# Minibinder variants against a Bacillota site-specific integrase

The target was a site-specific integrase from Bacillota, possibly a single domain of it.

Target sequence: MQIETFVKDFEEFLIKEGKMQKTIISYTGDVKMFLEFLNSKGVTFDGNLTRFYITAYKEHLIKENYTISTINKKINSLHSFNQY

Starting binder: NKELEEAKKHPPTEKDKRSYDWAAEELKKLLDEEDPDKLIESFEDFEEAFGGKIEIMKVKPKRDQLGKLYRRAKQKAEAAKKALQQ

Here is the predicted structure of the unmutated complex.
Amino acid sequence: MQIETFVKDFEEFLIKEGKMQKTIISYTGDVKMFLEFLNSKGVTFDGNLTRFYITAYKEHLIKENYTISTINKKINSLHSFNQY
Amino acid sequence: NKELEEAKKHPPTEKDKRSYDWAAEELKKLLDEEDPDKLIESFEDFEEAFGGKIEIMKVKPKRDQLGKLYRRAKQKAEAAKKALQQ
Repeated sequence: MQIETFVKDFEEFLIKEGKMQKTIISYTGDVKMFLEFLNSKGVTFDGNLTRFYITAYKEHLIKENYTISTINKKINSLHSFNQY
Repeated sequence: NKELEEAKKHPPTEKDKRSYDWAAEELKKLLDEEDPDKLIESFEDFEEAFGGKIEIMKVKPKRDQLGKLYRRAKQKAEAAKKALQQ
């Protein structure tokens, strides 16, 4: 419910910015995965992308054996989400 | 403070329990942190994310452990901050 609203709003922003479809799918997928992580921890995202959430998410991705470059790419998607 | 009064009347939900467990886990990590600079930064990050939620969690029935962990972590971070200023 709230996850879908955040993802849809960000998707609409990326479309308005003229992003390519592959980029939109990639960025919104990264945001959805992050919001699902917070939900698994019992947290409903309120729009405040705190450093605490970013640090915890990075630790999660490391435990899931993502490469450093993939982790950095996913975190960059979150920074774009925070800026729009 | 209407949300606070309502929280006193209701037991934690399953979602509340997950977030309580996460907060407690993170506070225990802060209590084990030996690097004073990292402790101060991590506690400030924790407060930004959980600060308002801690106040609500403190009034729900089963919050005694979380409140104790929070006070200890806060005291430890404050002591580290004071030590580094000297």

All structures, and every verdict on whether binding rose, fell or held, were computed rather than measured.

## 1. A49L

The first swap was A49L, in binder helix 3, where the alanine lay against target F52 and Y53. The computed call was that binding went sharply down, so the starting design remained the incumbent. The variant could not be placed reliably on the target. Leucine is much bulkier than alanine, and there was probably too little room for it beside the aromatic rings.

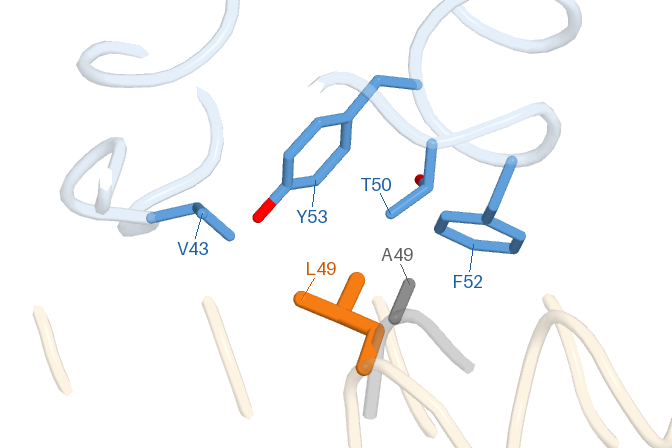
A49L near target V43, T50, F52 and Y53, with the old side chain in gray, the new one in orange and target residues in blue. Dashes in these pictures mark polar contacts in a single prediction; only those that persist from model to model count as bonds in the text.

## 2. W22E and E41T

This variant combined W22E in helix 2 with E41T in helix 3. W22 had covered target L38, K41, V43, F52, Y53 and A56, while E41 had formed a salt bridge with target R51. Predicted affinity fell relative to the incumbent, and neither swap was kept. No dependable complex emerged. Replacing a large ring with an acid on a mostly hydrophobic patch was a plausible cause, though the swaps were not separated.

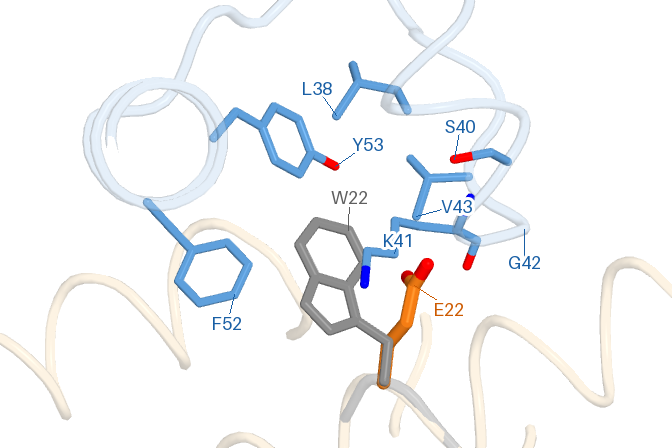
W22E laid onto the earlier design's pose, with target L38, K41, V43, F52 and Y53 among the residues drawn.

## 3. R18Y

R18Y replaced a helix 2 arginine that hydrogen-bonded to the backbone of target N39 and S40 and rested on G42. According to the prediction, it made the binder far worse at holding the target, and it was dropped. The binding position became uncertain. Arginine can offer several hydrogen bonds to backbone carbonyls near a helix end, an arrangement that a rigid tyrosine probably could not reproduce.

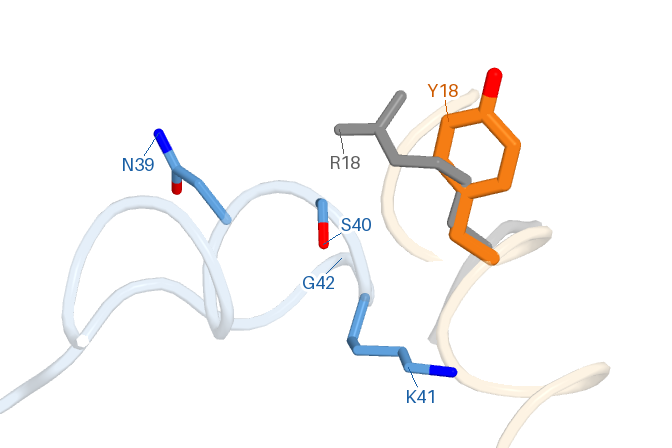
R18Y beside target N39, S40, K41 and G42.

## 4. E41D

E41D shortened the binder glutamate that paired with target R51. The predicted outcome for binding was essentially no change, and the incumbent stayed. The aspartate only grazed R51, suggesting that this salt bridge contributed little.

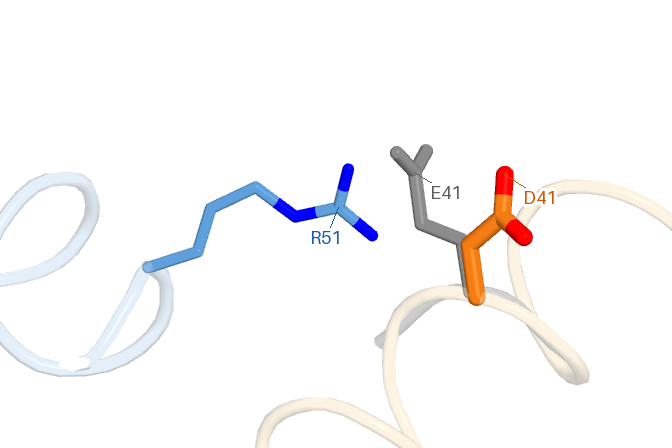
E41D beside target R51.

## 5. W22Q and E48A

W22Q removed the tryptophan from the target patch around V43, F52 and Y53, and E48A trimmed a helix 3 glutamate that leaned on target T50. The variant's predicted affinity came out far behind the incumbent's, and both swaps were discarded. Its placement was unresolved. Glutamine is neutral, yet it lacks the broad nonpolar face of tryptophan. That loss may have mattered, as may the shorter side chain at 48.

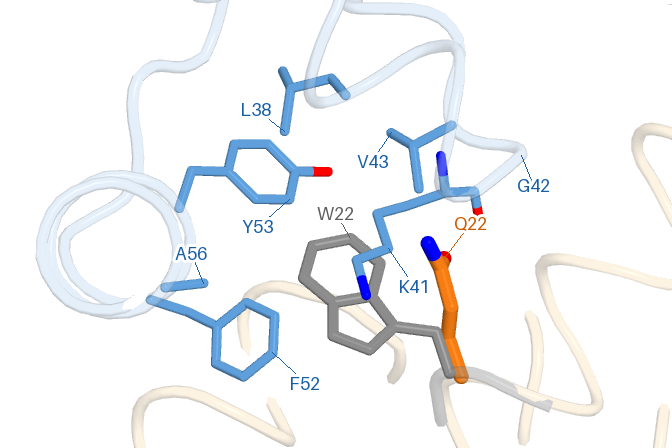
W22Q laid onto the earlier design's pose, with target L38, K41, G42, V43, F52, Y53 and A56.

## 6. R18D, E26K and F50Y

R18D, E26K and F50Y were made together. R18 had bonded to the target backbone at N39 and S40, while E26 in helix 2 and F50 in helix 3 both touched target F52. In the model, the variant behaved as a severely compromised binder and was set aside. It had no trustworthy binding geometry. Aspartate cannot donate arginine's hydrogen bonds, but the charge reversal at 26 or the added hydroxyl at 50 could also have been responsible.

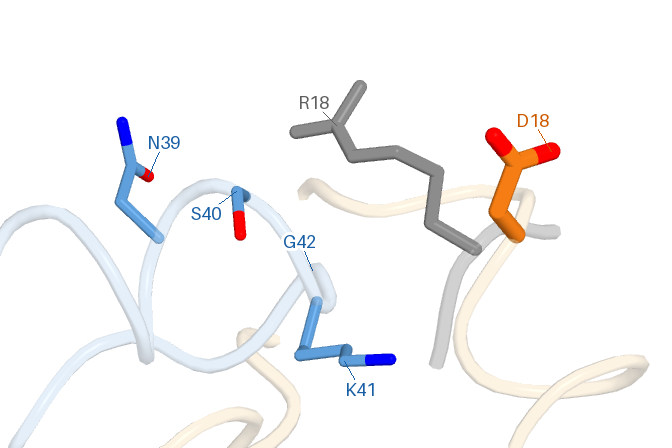
R18D laid onto the earlier design's pose, with target N39, S40, K41 and G42.

## 7. E26D

E26D took one methylene from the binder glutamate lying against target F52. The computed call was that binding went down, leaving the incumbent in place. The complex could not be modelled with certainty. Since the charge was preserved, the loss may have come from reduced reach toward the ring, or from aspartate's poorer fit in a helix.

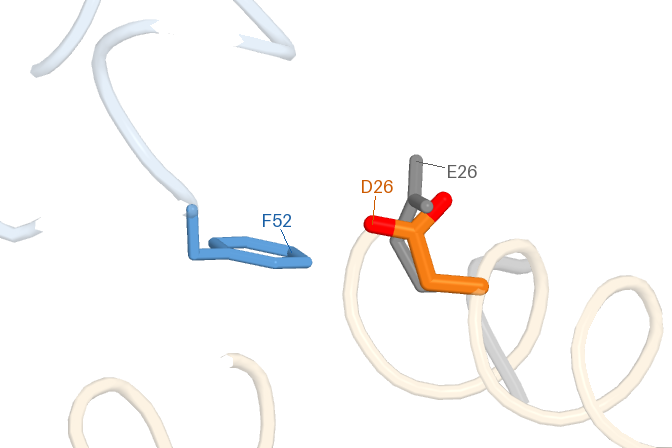
E26D beside target F52.

## 8. E41R and D45E

E41R and D45E altered the helix 3 acids that formed salt bridges with target R51. D45 also touched target F52. Predicted affinity stayed about level with the incumbent, and the swaps were not adopted. R41 made no lasting contact with the target, while E45 lay against R51 and F52 without a salt bridge. Charge pairing with R51 therefore seemed dispensable, provided perhaps that the packing at 45 survived.

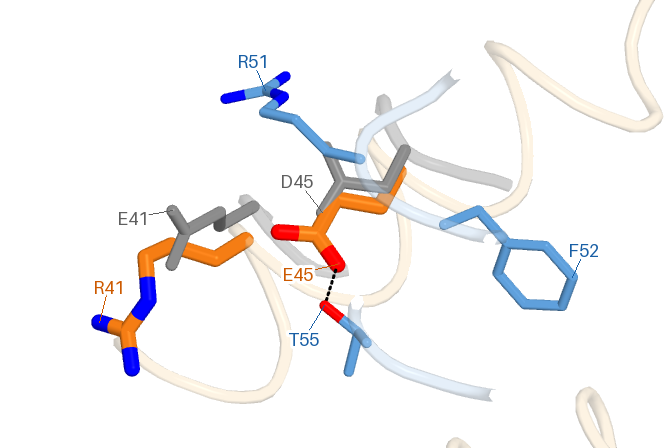
D45E and E41R near target R51, F52 and T55.

## 9. R18N, E26D and K53R

This variant carried R18N, E26D and K53R. R18 had bonded to the backbone of target N39 and S40, E26 had touched target F52, and K53 in helix 3 had only brushed target V43 and Y53. According to the prediction, the binder became much worse at holding the target, so none was retained. No clear binding mode was found. The drop exceeded that for E26D alone, suggesting a further cost from the other swaps. Asparagine may have been too short to reach the target backbone.

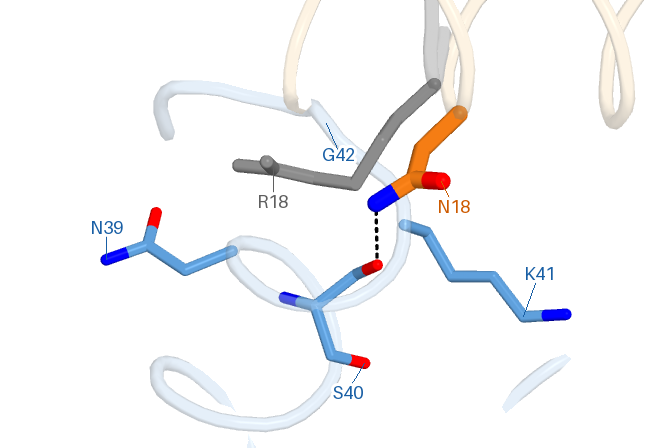
R18N beside target N39, S40, K41 and G42.

## 10. E26L

E26L put a nonpolar side chain in place of the binder glutamate touching target F52. The predicted outcome was a steep decline in binding, and the swap was rejected. The model could not settle on a placement. Leucine might seem a natural partner for phenylalanine, but it fared worse than aspartate had. Glutamate's unbranched length and its charge may both have mattered, although the contacts did not establish why.

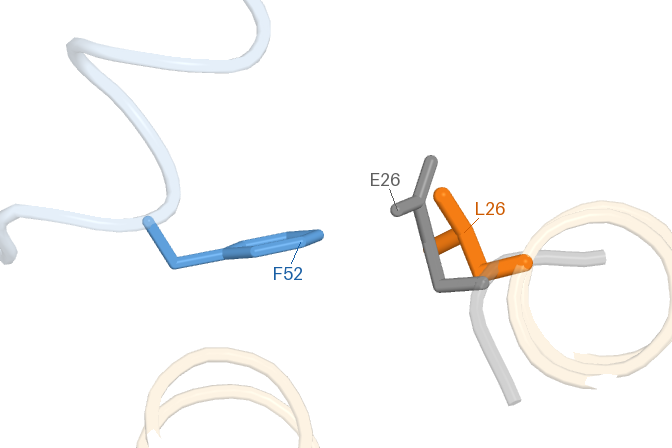
E26L beside target F52.

## 11. K15T

K15T shortened a helix 2 lysine that lay along target G42, V43 and T44 and hydrogen-bonded to T44. Its predicted affinity came out roughly even with the incumbent's, so the lysine stayed. Threonine kept only the G42 contact, and binder R18 lost its bond to the backbone of target S40. These interactions were apparently not essential.

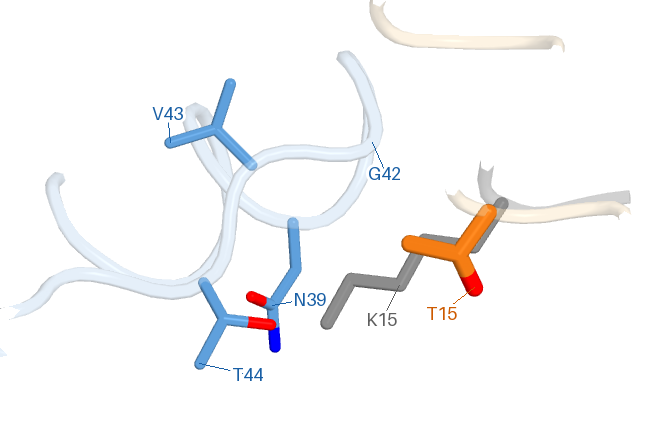
K15T near target N39, G42, V43 and T44.

## 12. E41A, D45Y and A49S

E41A, D45Y and A49S all lay in helix 3. E41 and D45 had paired with target R51, D45 and A49 had touched target F52, and A49 had also met target Y53. The variant was modelled as a heavily compromised binder and was not carried forward. Its position on the target was unreliable. Given the earlier tolerance at 41, the likelier causes were a bulky ring at 45 or a polar hydroxyl at 49, though neither was tested alone.

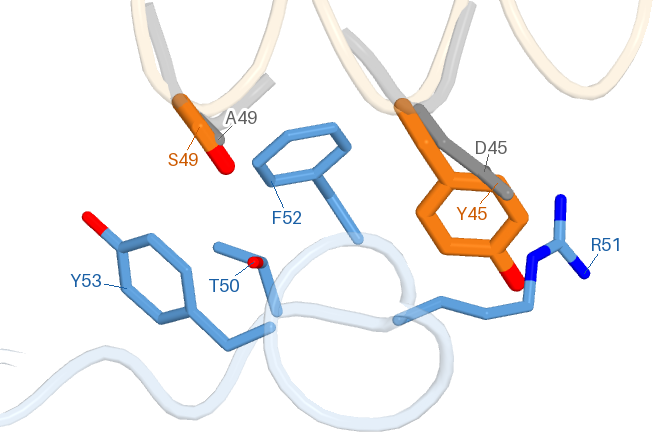
D45Y and A49S laid onto the earlier design's pose, with target T50, R51, F52 and Y53.

## 13. W22Y and E48A

W22Y placed a different aromatic on the target patch spanning L38, K41, V43, F52, Y53 and A56, and E48A cut back the side chain touching target T50. The computed call was that binding went far down, and the incumbent stood. No convincing complex formed in the model. Tyrosine may have covered too little of the patch, but this variant shared E48A with variant 5, so the tryptophan's loss could not be singled out.

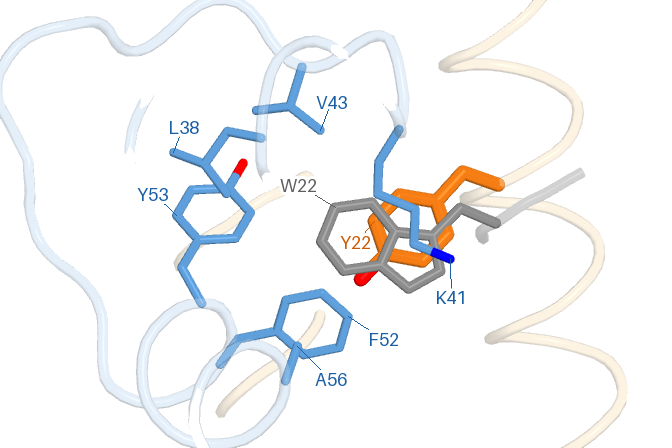
W22Y among target L38, K41, V43, F52, Y53 and A56.

## 14. S19L and E48Y

S19L and E48Y enlarged a side chain on each of helices 2 and 3. S19 had touched target G42 and made a backbone-to-backbone hydrogen bond with target K41, while E48 had rested on target T50. Predicted affinity rose, and this variant became the incumbent.

L19 and Y48 kept the contacts of the residues they replaced. Elsewhere, binder F46 gained a contact with target F52, while R18 stopped touching target G42 and W22 stopped touching target L38. Leucine may have stabilized the helix without disturbing the backbone bond, and tyrosine may have offered T50 a broader surface. Neither swap could be credited individually.

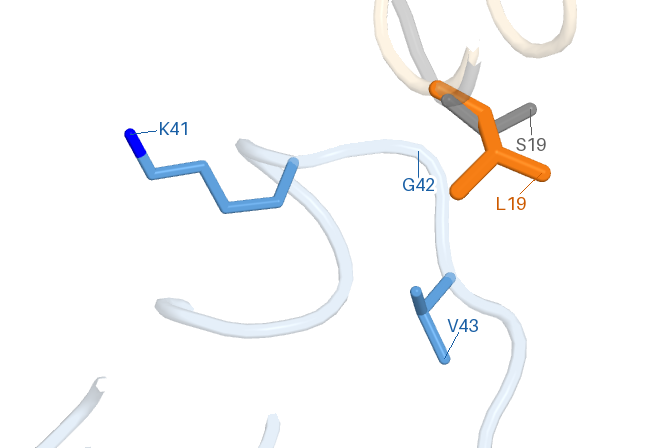
S19L beside target K41, G42 and V43.

## 15. D21R, E41K and K58E

D21R, E41K and K58E reversed three charges on the new incumbent. D21 in helix 2 and K58 in helix 3 had no persistent target contacts, whereas E41 formed a salt bridge with target R51. According to the prediction, the binder became better at holding the target, and all three swaps were carried forward.

R21 and E58 remained out of contact. Binder K41 lay against target R51, bringing like charges together, so the contacts did not explain the gain. A better charge balance within the binder was one possibility.

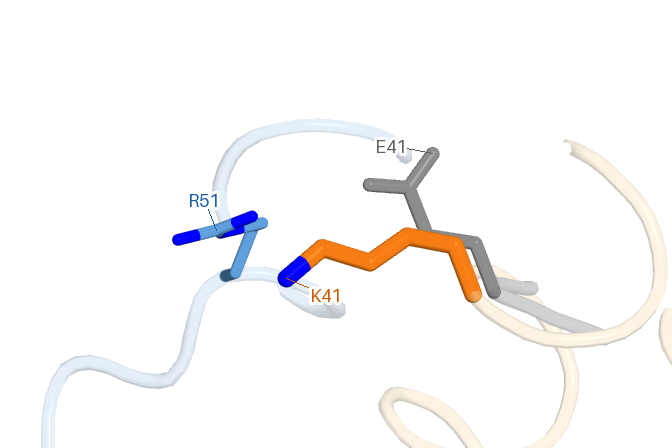
E41K beside target R51.

## 16. P61F

P61F replaced a helix 3 proline that made no sustained contact with the target. The predicted outcome was an improvement in binding, and the variant became the incumbent. F61 was also out of contact, and binder K41 no longer packed against target R51. The effect was probably indirect: proline lacks the backbone NH needed for helical hydrogen bonding, so replacing it may have steadied the helix.

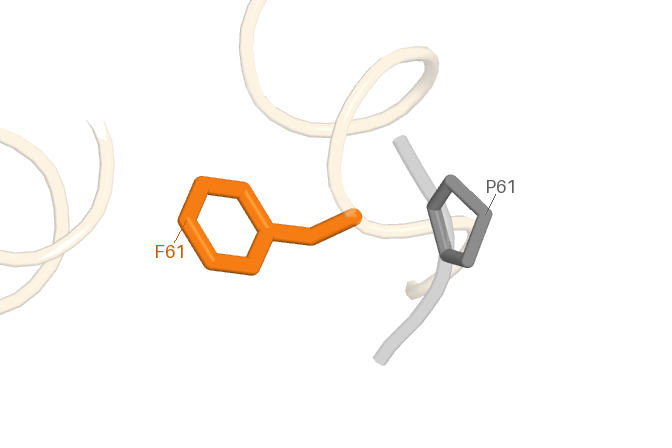
P61F, with no target residue close enough to be drawn.

## The best design

Variant 16 was the best overall, carrying S19L, D21R, E41K, E48Y, K58E and P61F. It was predicted to bind far better than the starting design, with a confidently modelled interface.

Final binder: NKELEEAKKHPPTEKDKRLYRWAAEELKKLLDEEDPDKLIKSFEDFEYAFGGKIEIMEVKFKRDQLGKLYRRAKQKAEAAKKALQQ

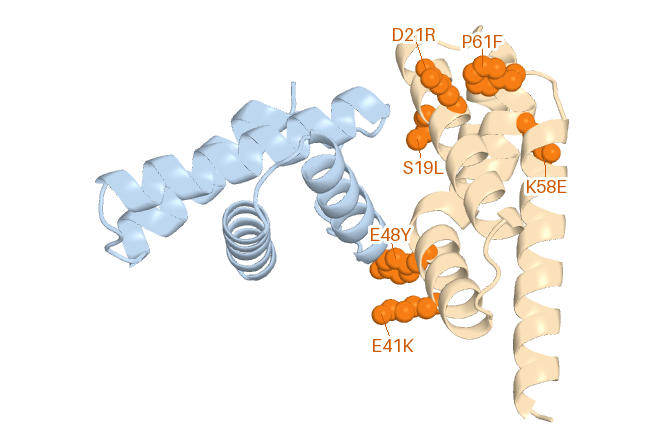
The final complex, with the target in pale blue, the binder in pale orange and side chains that differ from the start as orange spheres.

## What the predictions favor

The predictions favored close packing around target F52, which binder W22, E26, D45, F46, A49 and F50 all touched in the final design. Position 49 appeared to need a small side chain, and 26 preferred glutamate to aspartate or leucine. Tryptophan was the safest choice at 22, where it also covered target K41, V43, Y53 and A56, although it was never replaced alone.

Along the target's N39 to T44 stretch, the predictions favored arginine at binder 18 for hydrogen bonds to the backbone. L19 kept its own backbone bond to target K41, and position 15 accepted lysine or threonine. Leucine at 19 was favored jointly with tyrosine at 48, which in the final model touched target T50 and hydrogen-bonded to target N48.

Salt bridges to target R51 appeared optional, with binder 41 tolerating either charge and 45 accepting glutamate alongside E41R. Binder K29 paired with target E59 but was never varied. Away from the interface, phenylalanine was preferred to proline at 61. The changes to avoid were added bulk at 49, replacement of R18 or E26 and, less certainly, loss of W22.